Student: The target is an HTH araC/xylS-type domain-containing protein from Flavobacteriales, possibly just one domain of it: MSYNRKNYLARVIEIQNIVLEKKNEDLFLKNIYWEQIEPKYKISQRTFQSYLGINAKKQLKELNTKQNE

The starting antibody Fv is: VH: QVQLVQSGAEVKETGESLNISCKVSGNSSTNAWVSWVRQMPGNGLEWMGRIKPGDSRINYRPSFQGHVTISADKSTSTAYLQWRSLKASDTAMYYCARGTRFLILPNIYIRPLNIWGQGTMVTVSS VL: EIVMTQSPLTLPVTPGAPASISCRSSQSLFQIGDLNLLDWYLQKPGQSPQLLIYLASYRFSGVPDRFSGSGSGTDFTLKISRVEAEDVGVYYCMQDLWGYDFGQGTRLEIK

Structure prediction before any mutation:
């Protein structure tokens, strides 16, 4: 359960980092989604948008803290 | 030190064509987007579209696509906004704008619109 | 397209008093990770717009420290701790992630 949650959050962070790197090219999210995200991850645009709104680093940090207790 | 200098005010009649310009000074236009922003009398700001002259990439707000043409001449670092046939509703102030690089993370930049032209007032009478 | 909704639309303020302007986005996708890609602009009377705040909270060079920005997700705020006469104008929020979408503007007035 928590192992799968960590993998999910790591995937969200990976996708967010791709968007940040492509922001160097000043691309809008629609272009990033069709060029970079959909071909690699096969997620819907709605799912992609939901991933961008998650504070995944904070959630992963909180999950790791609870596990190490 | 980067400046955007726009062409002068225009007074036109409906049905006429128009081409207004935005010249970038102090930097190459080949690697930066130039945006056009409309402000109708008494109204707020409305982004129309942008062009990256070096790679001929254009983005339009859908409501403006087919109604205006955005183009550029990379050799003169000039962006253009063009109408084939003006309407009275095209009466507005038109700004061009661009961003410079702001470092936010190691090797990650954003380009907020920190450089604006002086505006070109277009008045279209019927 | 993201709808950006500002309130109030007109803000009369006594000189020296604080002011607060709200900006709300129609979608919760303004954030990339911990970064809030929301900018604030001021258009003084008869002038072109000028950048005030980027990344929701970072003052652009030369902007007085009486201006501050905050917020995340869908709710963002611009504050002026002590309004001065030179602060008169129209304030716009803008998201620059999905395309450029401006709020409708907040006109700050001295009363």
């Amino acid at each position: 359960m928590s192992y799968n949650r960590k993998n999910y959050l790591a995937r969200v962070i990976e996708i967010q980092n791709i968007v940040l790197e492509k922001k160097n090219e000043d691309l809008f999210l629609k272009n990033i989604y069709w060029e970079q995200i959909e071909p690699k991850y096969k997620i819907s645009q709605r799912t992609f948008q939901s991933y961008l709104g998650i504070n995944a680093k904070k959630q992963l940090k909180e999950l790791n803290t609870k596990q190490n207790e | 030190q980067v400046q955007l200098v726009q062409s002068g005010a225009e007074v036109k009649e409906t049905g006429e064509s128009l081409n207004i310009s935005c010249k970038v000074s102090g930097n190459s236009s080949t690697n930066a987007w130039v945006s056009w922003v409309r402000q109708m009398p008494g109204n707020g700001l409305e982004w129309m579209g942008r062009i990256k002259p070096g790679d001929s990439r254009i983005n339009y707000r859908p409501s403006f696509q087919g109604h205006v043409t955005i183009s550029a001449d990379k050799s003169t670092s000039t962006a253009y906004l063009q109408w084939r046939s003006l309407k009275a509703s095209d009466t507005a102030m038109y700004y061009c704008a661009r961003g410079t690089r702001f470092l936010i993370l190691p090797n990650i930049y954003i380009r907020p619109l920190n450089i604006w032209g002086q505006g070109t007032m277009v008045t279209v009478s019927s | 397209e993201i709808v950006m909704t500002q309130s109030p639309l007109t803000l009369p303020v006594t000189p020296g008093a604080p002011a607060s302007i709200s900006c709300r986005s129609s979608q919760s996708l303004f954030q990339i990770g911990d970064l809030n890609l929301l900018d604030w602009y001021l258009q003084k009377p008869g002038q072109s717009p000028q950048l005030l705040i980027y990344l929701a909270s970072y003052r652009f060079s030369g902007v007085p420290d009486r201006f501050s920005g905050s917020g995340s997700g869908t709710d963002f705020t611009l504050k002026i701790s002590r309004v001065e006469a030179e602060d008169v104008g129209v304030y716009y929020c803008m998201q620059d992630l999905w395309g450029y979408d401006f709020g409708q503007g907040t006109r700050l007035e001295i009363k």

Where do they meet?

Tutor: Around the target's D26, L27 and F28 loop and nearby helices. I mark antibody residues HC or LC, for heavy or light chain, numbered sequentially along each; unmarked residues are the target's. Every structure here is a prediction, and each effect on binding comes from a calculated interface score rather than an experiment. We compare each mutant with the template, the best design so far.

Student: What does HC R57Y + LC F30P do?

Tutor: The modelled interface improves, and this becomes the template. In CDR-H2, HC Y57 replaces a salt bridge to E35 with a hydrogen bond. In CDR-L1, LC P30 rests against Q49 and L52, where phenylalanine had no stable contact, and LC L37 now reaches K23. Proline may settle the loop, but either substitution could be responsible.

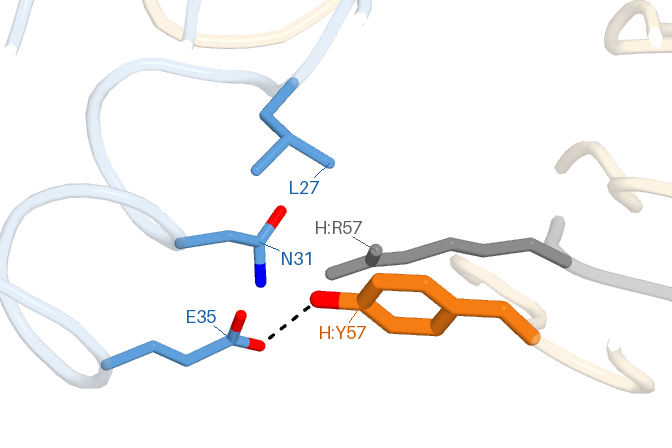
HC R57Y near L27, N31 and E35, with the old side chain gray, the new one orange and target residues blue. Throughout, dashed lines are the polar contacts of just the one model drawn; the text counts only contacts that most of the models share.

Student: And HC R50V + HC Y109L?

Tutor: It ranks far worse, with no reliable binding arrangement predicted. In the template, HC R50 of CDR-H2 forms a salt bridge with D26, hydrogen-bonds to its backbone and lies against F28. HC Y109, in CDR-H3, bonds to N24 through its backbone, which leucine could also do. I therefore suspect the lost arginine.

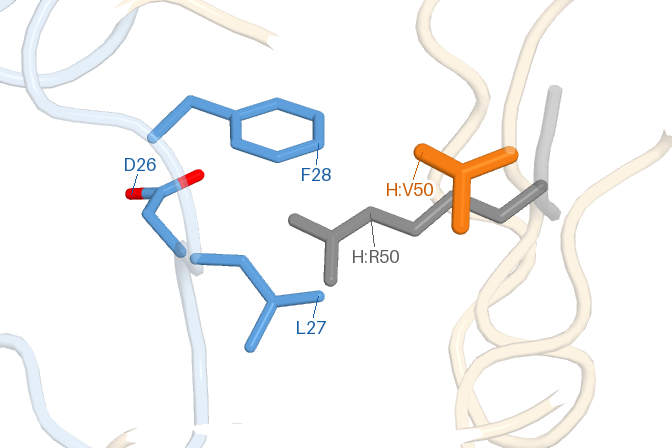
HC R50V beside D26, L27 and F28.

Student: What about HC W33F?

Tutor: The calculation favors it, so we carry it forward. The CDR-H1 tryptophan touched D26; phenylalanine touches both D26 and L27, and HC Y57 also gains L27. The smaller ring probably lets that leucine nestle between the two aromatics.

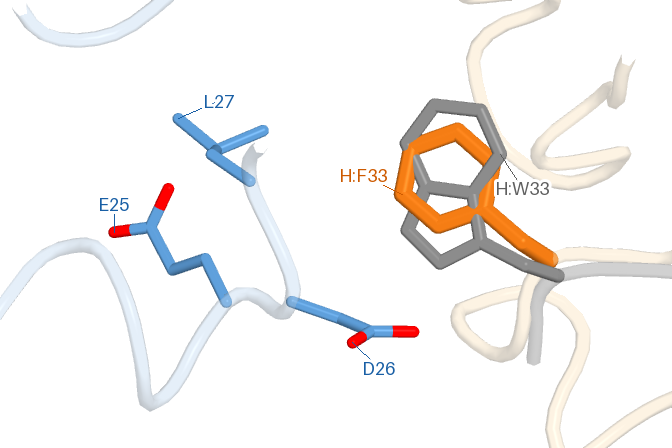
HC W33F beside E25, D26 and L27.

Student: How does HC K52H + HC F102L + HC I108R fare?

Tutor: It ranks about level, and the template stays. Histidine loses the hydrogen bond from HC K52 to the E25 backbone. In CDR-H3, neither residue at HC 102 engages the target consistently, while HC R108 meets L20 as isoleucine did, presumably through its hydrocarbon stem.

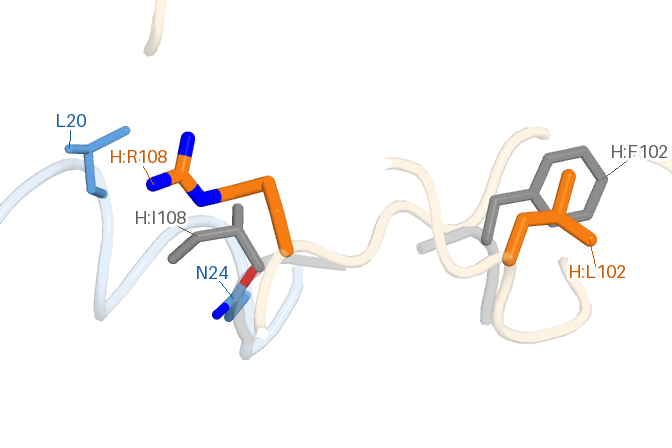
HC I108R and HC F102L, with L20 and N24.

Student: What of HC I58T + LC Y100Q?

Tutor: This pair is expected to hurt. HC 58 has no lasting contact either way. LC Q100, in CDR-L3, still touches F28, though without an aromatic ring. HC L105 gains L20, but LC S28 and LC P30 lose Q49, and LC D96 comes near the like-charged D26. Those shifts may explain the cost.

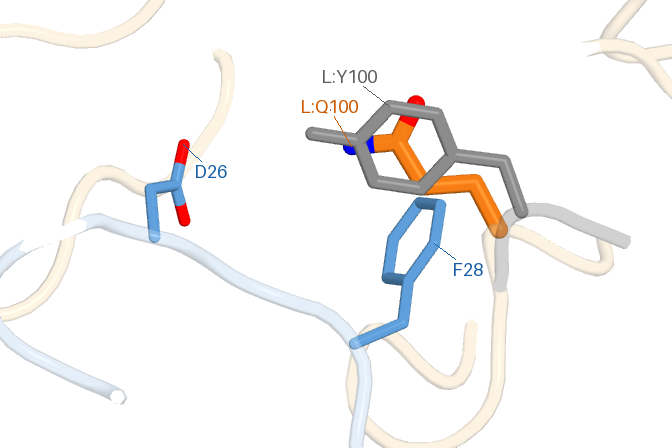
LC Y100Q beside D26 and F28.

Student: And HC R50Y + LC P30N?

Tutor: The calculation strongly disfavors it and finds no dependable placement on the target. Tyrosine cannot reproduce the charge pairing of HC R50 with D26, and the proline that met Q49 and L52 is gone too. Both mutants lacking HC R50 lose heavily, which implicates it, although neither changes it alone.

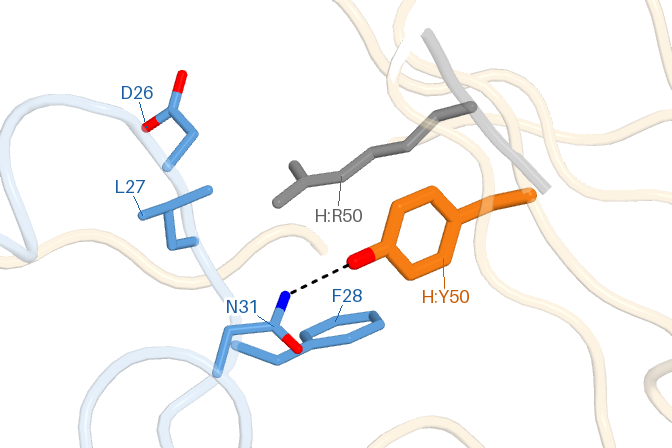
HC R50Y among D26, L27, F28 and N31.

Student: What happens with HC V34I + HC I108R + LC L37Y?

Tutor: It is superior by the score and becomes the template. HC 34 stays off the interface, HC R108 keeps L20, and LC Y37 in CDR-L1 keeps K23. LC I32 gains L52 while LC P30 loses Q49. A tyrosine ring can suit a lysine's long side chain, but these contacts don't single out a cause, and HC I108R appeared earlier in a neutral mutant.

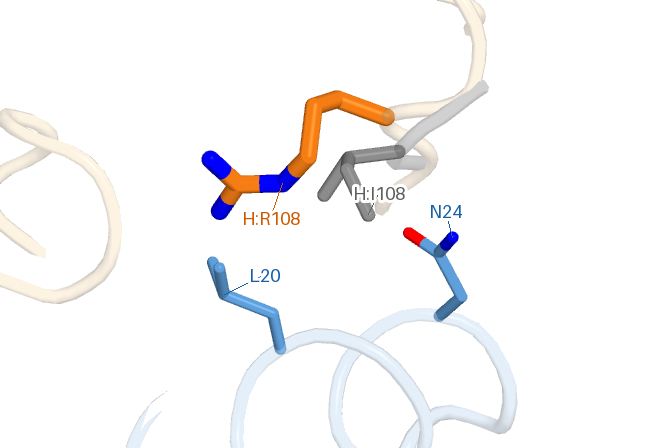
HC I108R beside L20 and N24.

Student: How about HC N59G + HC Y109Q?

Tutor: The ranking hardly moves, so we keep the template. Glycine gives up the contact of HC N59 with F28 and its hydrogen bond to N31. HC Q109 retains the backbone bond to N24, lies against that residue and adds a bond to its backbone. Gain and loss may cancel, or both may be small.

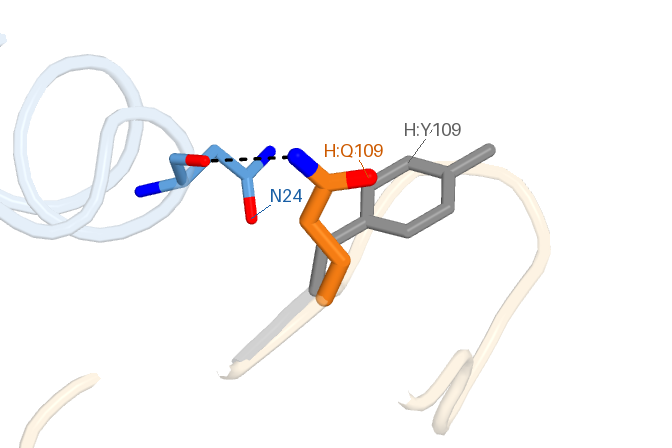
HC Y109Q beside N24.

Student: And HC Y57W + LC P30D?

Tutor: The modelled interface deteriorates. Tryptophan keeps L27 but loses E35, hydrogen bond included. Aspartate loses the proline's contact with L52, although LC I32 gains a backbone bond there. Extra bulk at HC 57 or charge near that leucine could be the trouble.

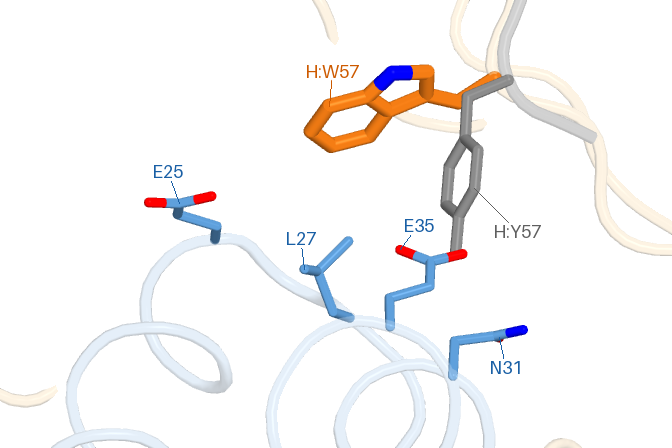
HC Y57W among E25, L27, N31 and E35.

Student: What does LC I32F + LC L97V give?

Tutor: It is inferior by the score. In CDR-L1, LC I32 sat against V19, L20 and L52; phenylalanine trades L20 for L29, and HC R108 loses L20 too. In CDR-L3, LC V97 preserves leucine's contact and backbone bond with L29. The ring may fit this hydrophobic patch poorly, though the shorter valine could also contribute.

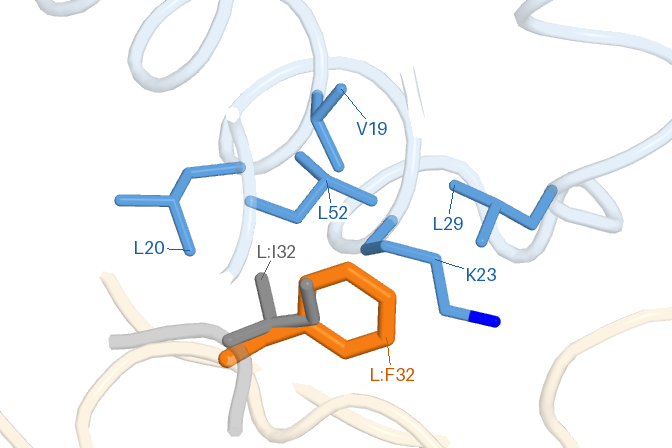
LC I32F among V19, L20, K23, L29 and L52.

Student: And LC G99N alone?

Tutor: The calculation is essentially indifferent, and the template stands. This CDR-L3 glycine only grazes F28, while asparagine makes fuller contact. A small polar group apparently adds little against that ring.

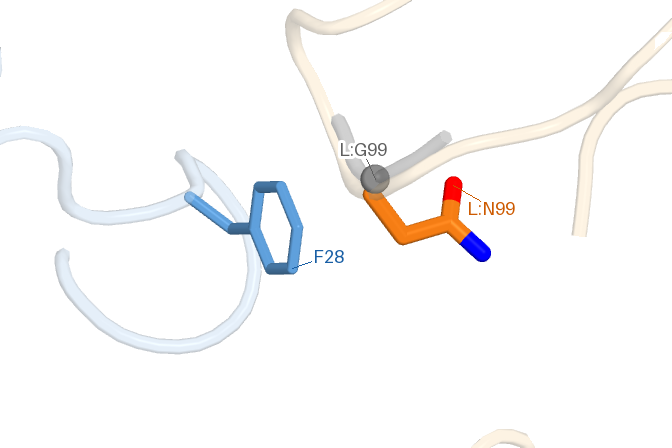
LC G99N beside F28.

Student: What about HC Y57F?

Tutor: It ranks much the same and isn't kept. Without the hydroxyl, the E35 hydrogen bond goes, and the ring moves from L27 and E35 to N31. HC F33 also loses L27, while LC Q27 gains a bond to Q49. The E35 bond thus looks dispensable.

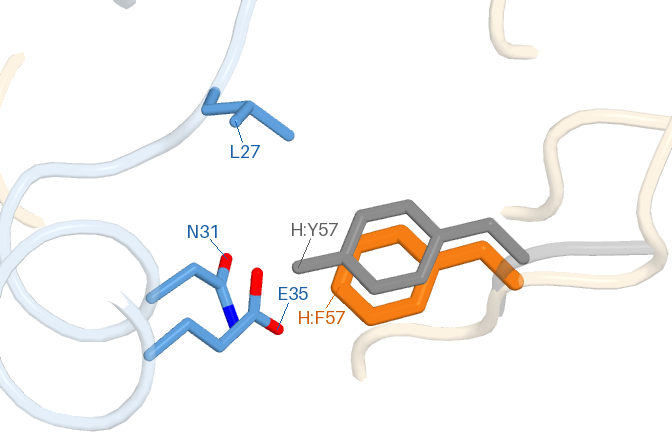
HC Y57F near L27, N31 and E35.

Student: How does HC F33N + LC Y100T compare?

Tutor: It is on a par by the score, leaving the template unchanged. Asparagine replaces ring contacts at D26 and L27 with hydrogen bonds to the side chain and backbone of D26. LC T100 only brushes F28, which tyrosine lay against. HC K52 bonds to the E25 backbone and HC Y57 to N31, so polar gains may offset lost packing.

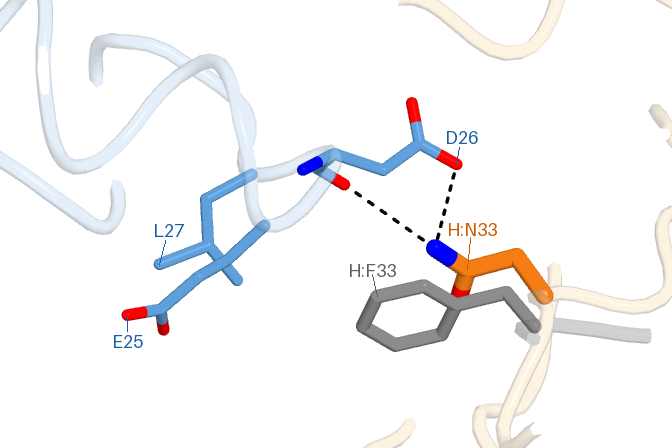
HC F33N beside E25, D26 and L27.

Student: And HC N59S?

Tutor: It is expected neither to help nor to hurt, so asparagine stays. Serine keeps the N31 hydrogen bond but leaves F28, and HC Y57 picks up N31. As the glycine mutant suggested, contact between HC 59 and F28 seems optional.

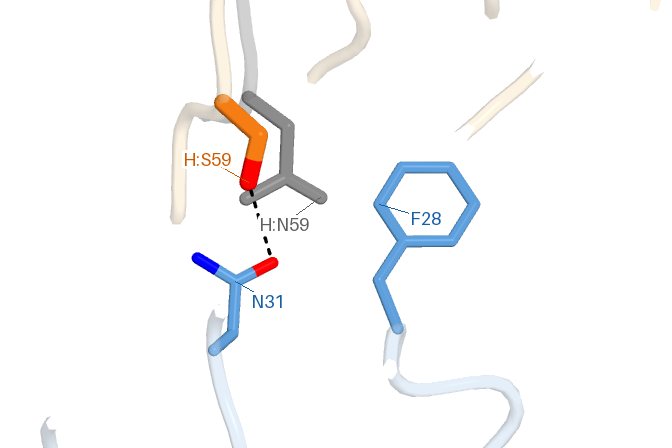
HC N59S near F28 and N31.

Student: What of LC L97I?

Tutor: The modelled interface is about as good, and the template remains. Isoleucine keeps both the L29 contact and the backbone bond, which needs no particular side chain. It and LC I32 gain K23, while LC P30 loses L52, apparently an even trade.

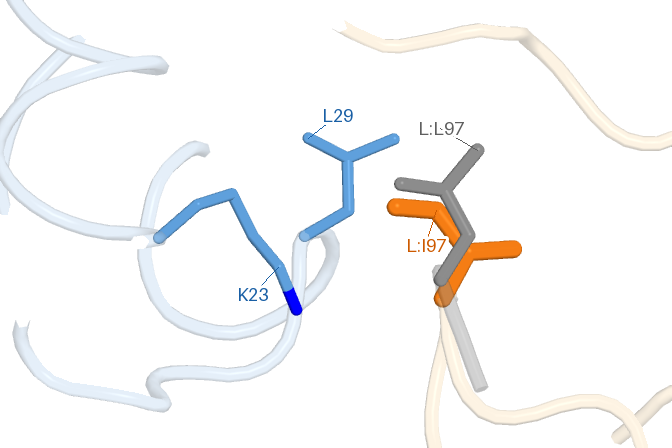
LC L97I beside K23 and L29.

Student: And LC S28D + LC I32M + LC L97M?

Tutor: That combination ranks worse. In CDR-L1, LC D28 makes a backbone bond to Q49, which serine only skimmed, and LC M97 maintains the L29 interactions. LC M32 holds V19 and L20 but loses L52, as does LC P30. Uncovering L52 is a plausible cause, though the three substitutions can't be separated.

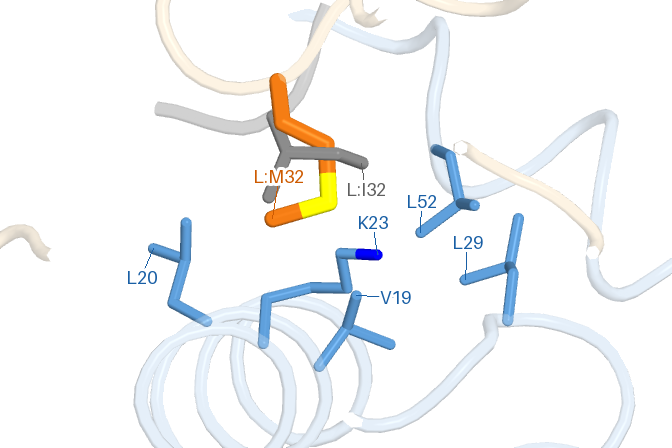
LC I32M among V19, L20, K23, L29 and L52.

Student: Which design comes out best?

Tutor: The one with HC W33F + HC V34I + HC R57Y + HC I108R + LC F30P + LC L37Y. It ranks far better than the start, with a confidently predicted interface: VH: QVQLVQSGAEVKETGESLNISCKVSGNSSTNAFISWVRQMPGNGLEWMGRIKPGDSYINYRPSFQGHVTISADKSTSTAYLQWRSLKASDTAMYYCARGTRFLILPNRYIRPLNIWGQGTMVTVSS VL: EIVMTQSPLTLPVTPGAPASISCRSSQSLPQIGDLNYLDWYLQKPGQSPQLLIYLASYRFSGVPDRFSGSGSGTDFTLKISRVEAEDVGVYYCMQDLWGYDFGQGTRLEIK

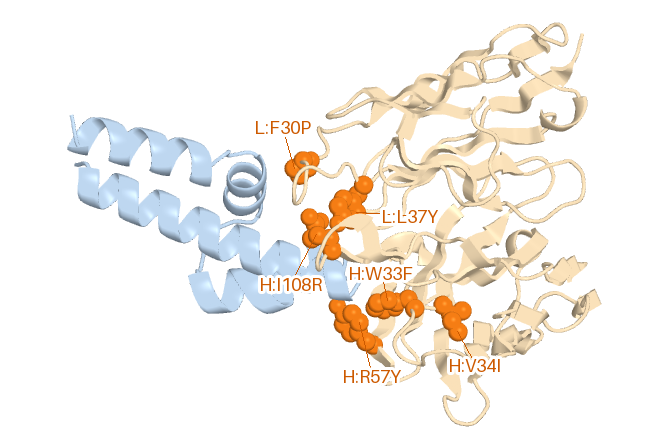
The final complex, with the target pale blue, the binder pale orange and side chains that differ from the start as orange spheres.

Student: So what does this target want?

Tutor: At the loop, the predictions favor arginine at HC 50 to pair with D26, and phenylalanine over tryptophan at HC 33. HC W47 and LC Y100 flank F28, while HC R111 meets D26 and LC W98 spans L29, K30, F48 and Q49. Of those four, only LC Y100 is varied, with mixed results.

On the helices, they favor LC P30 and LC I32 against the hydrophobic patch of V19, L20 and L52, tyrosine or phenylalanine at HC 57, and, less certainly, HC R108 by L20 and LC Y37 by K23. Leucine or isoleucine suits LC 97, whose backbone bonds to L29, as those of HC 107 and HC 109 do to N24.

They argue most strongly against replacing HC R50, then against phenylalanine or methionine at LC 32 and HC Y57W + LC P30D, though all these warnings come from combined substitutions. Added contacts alone don't ensure stronger predicted binding.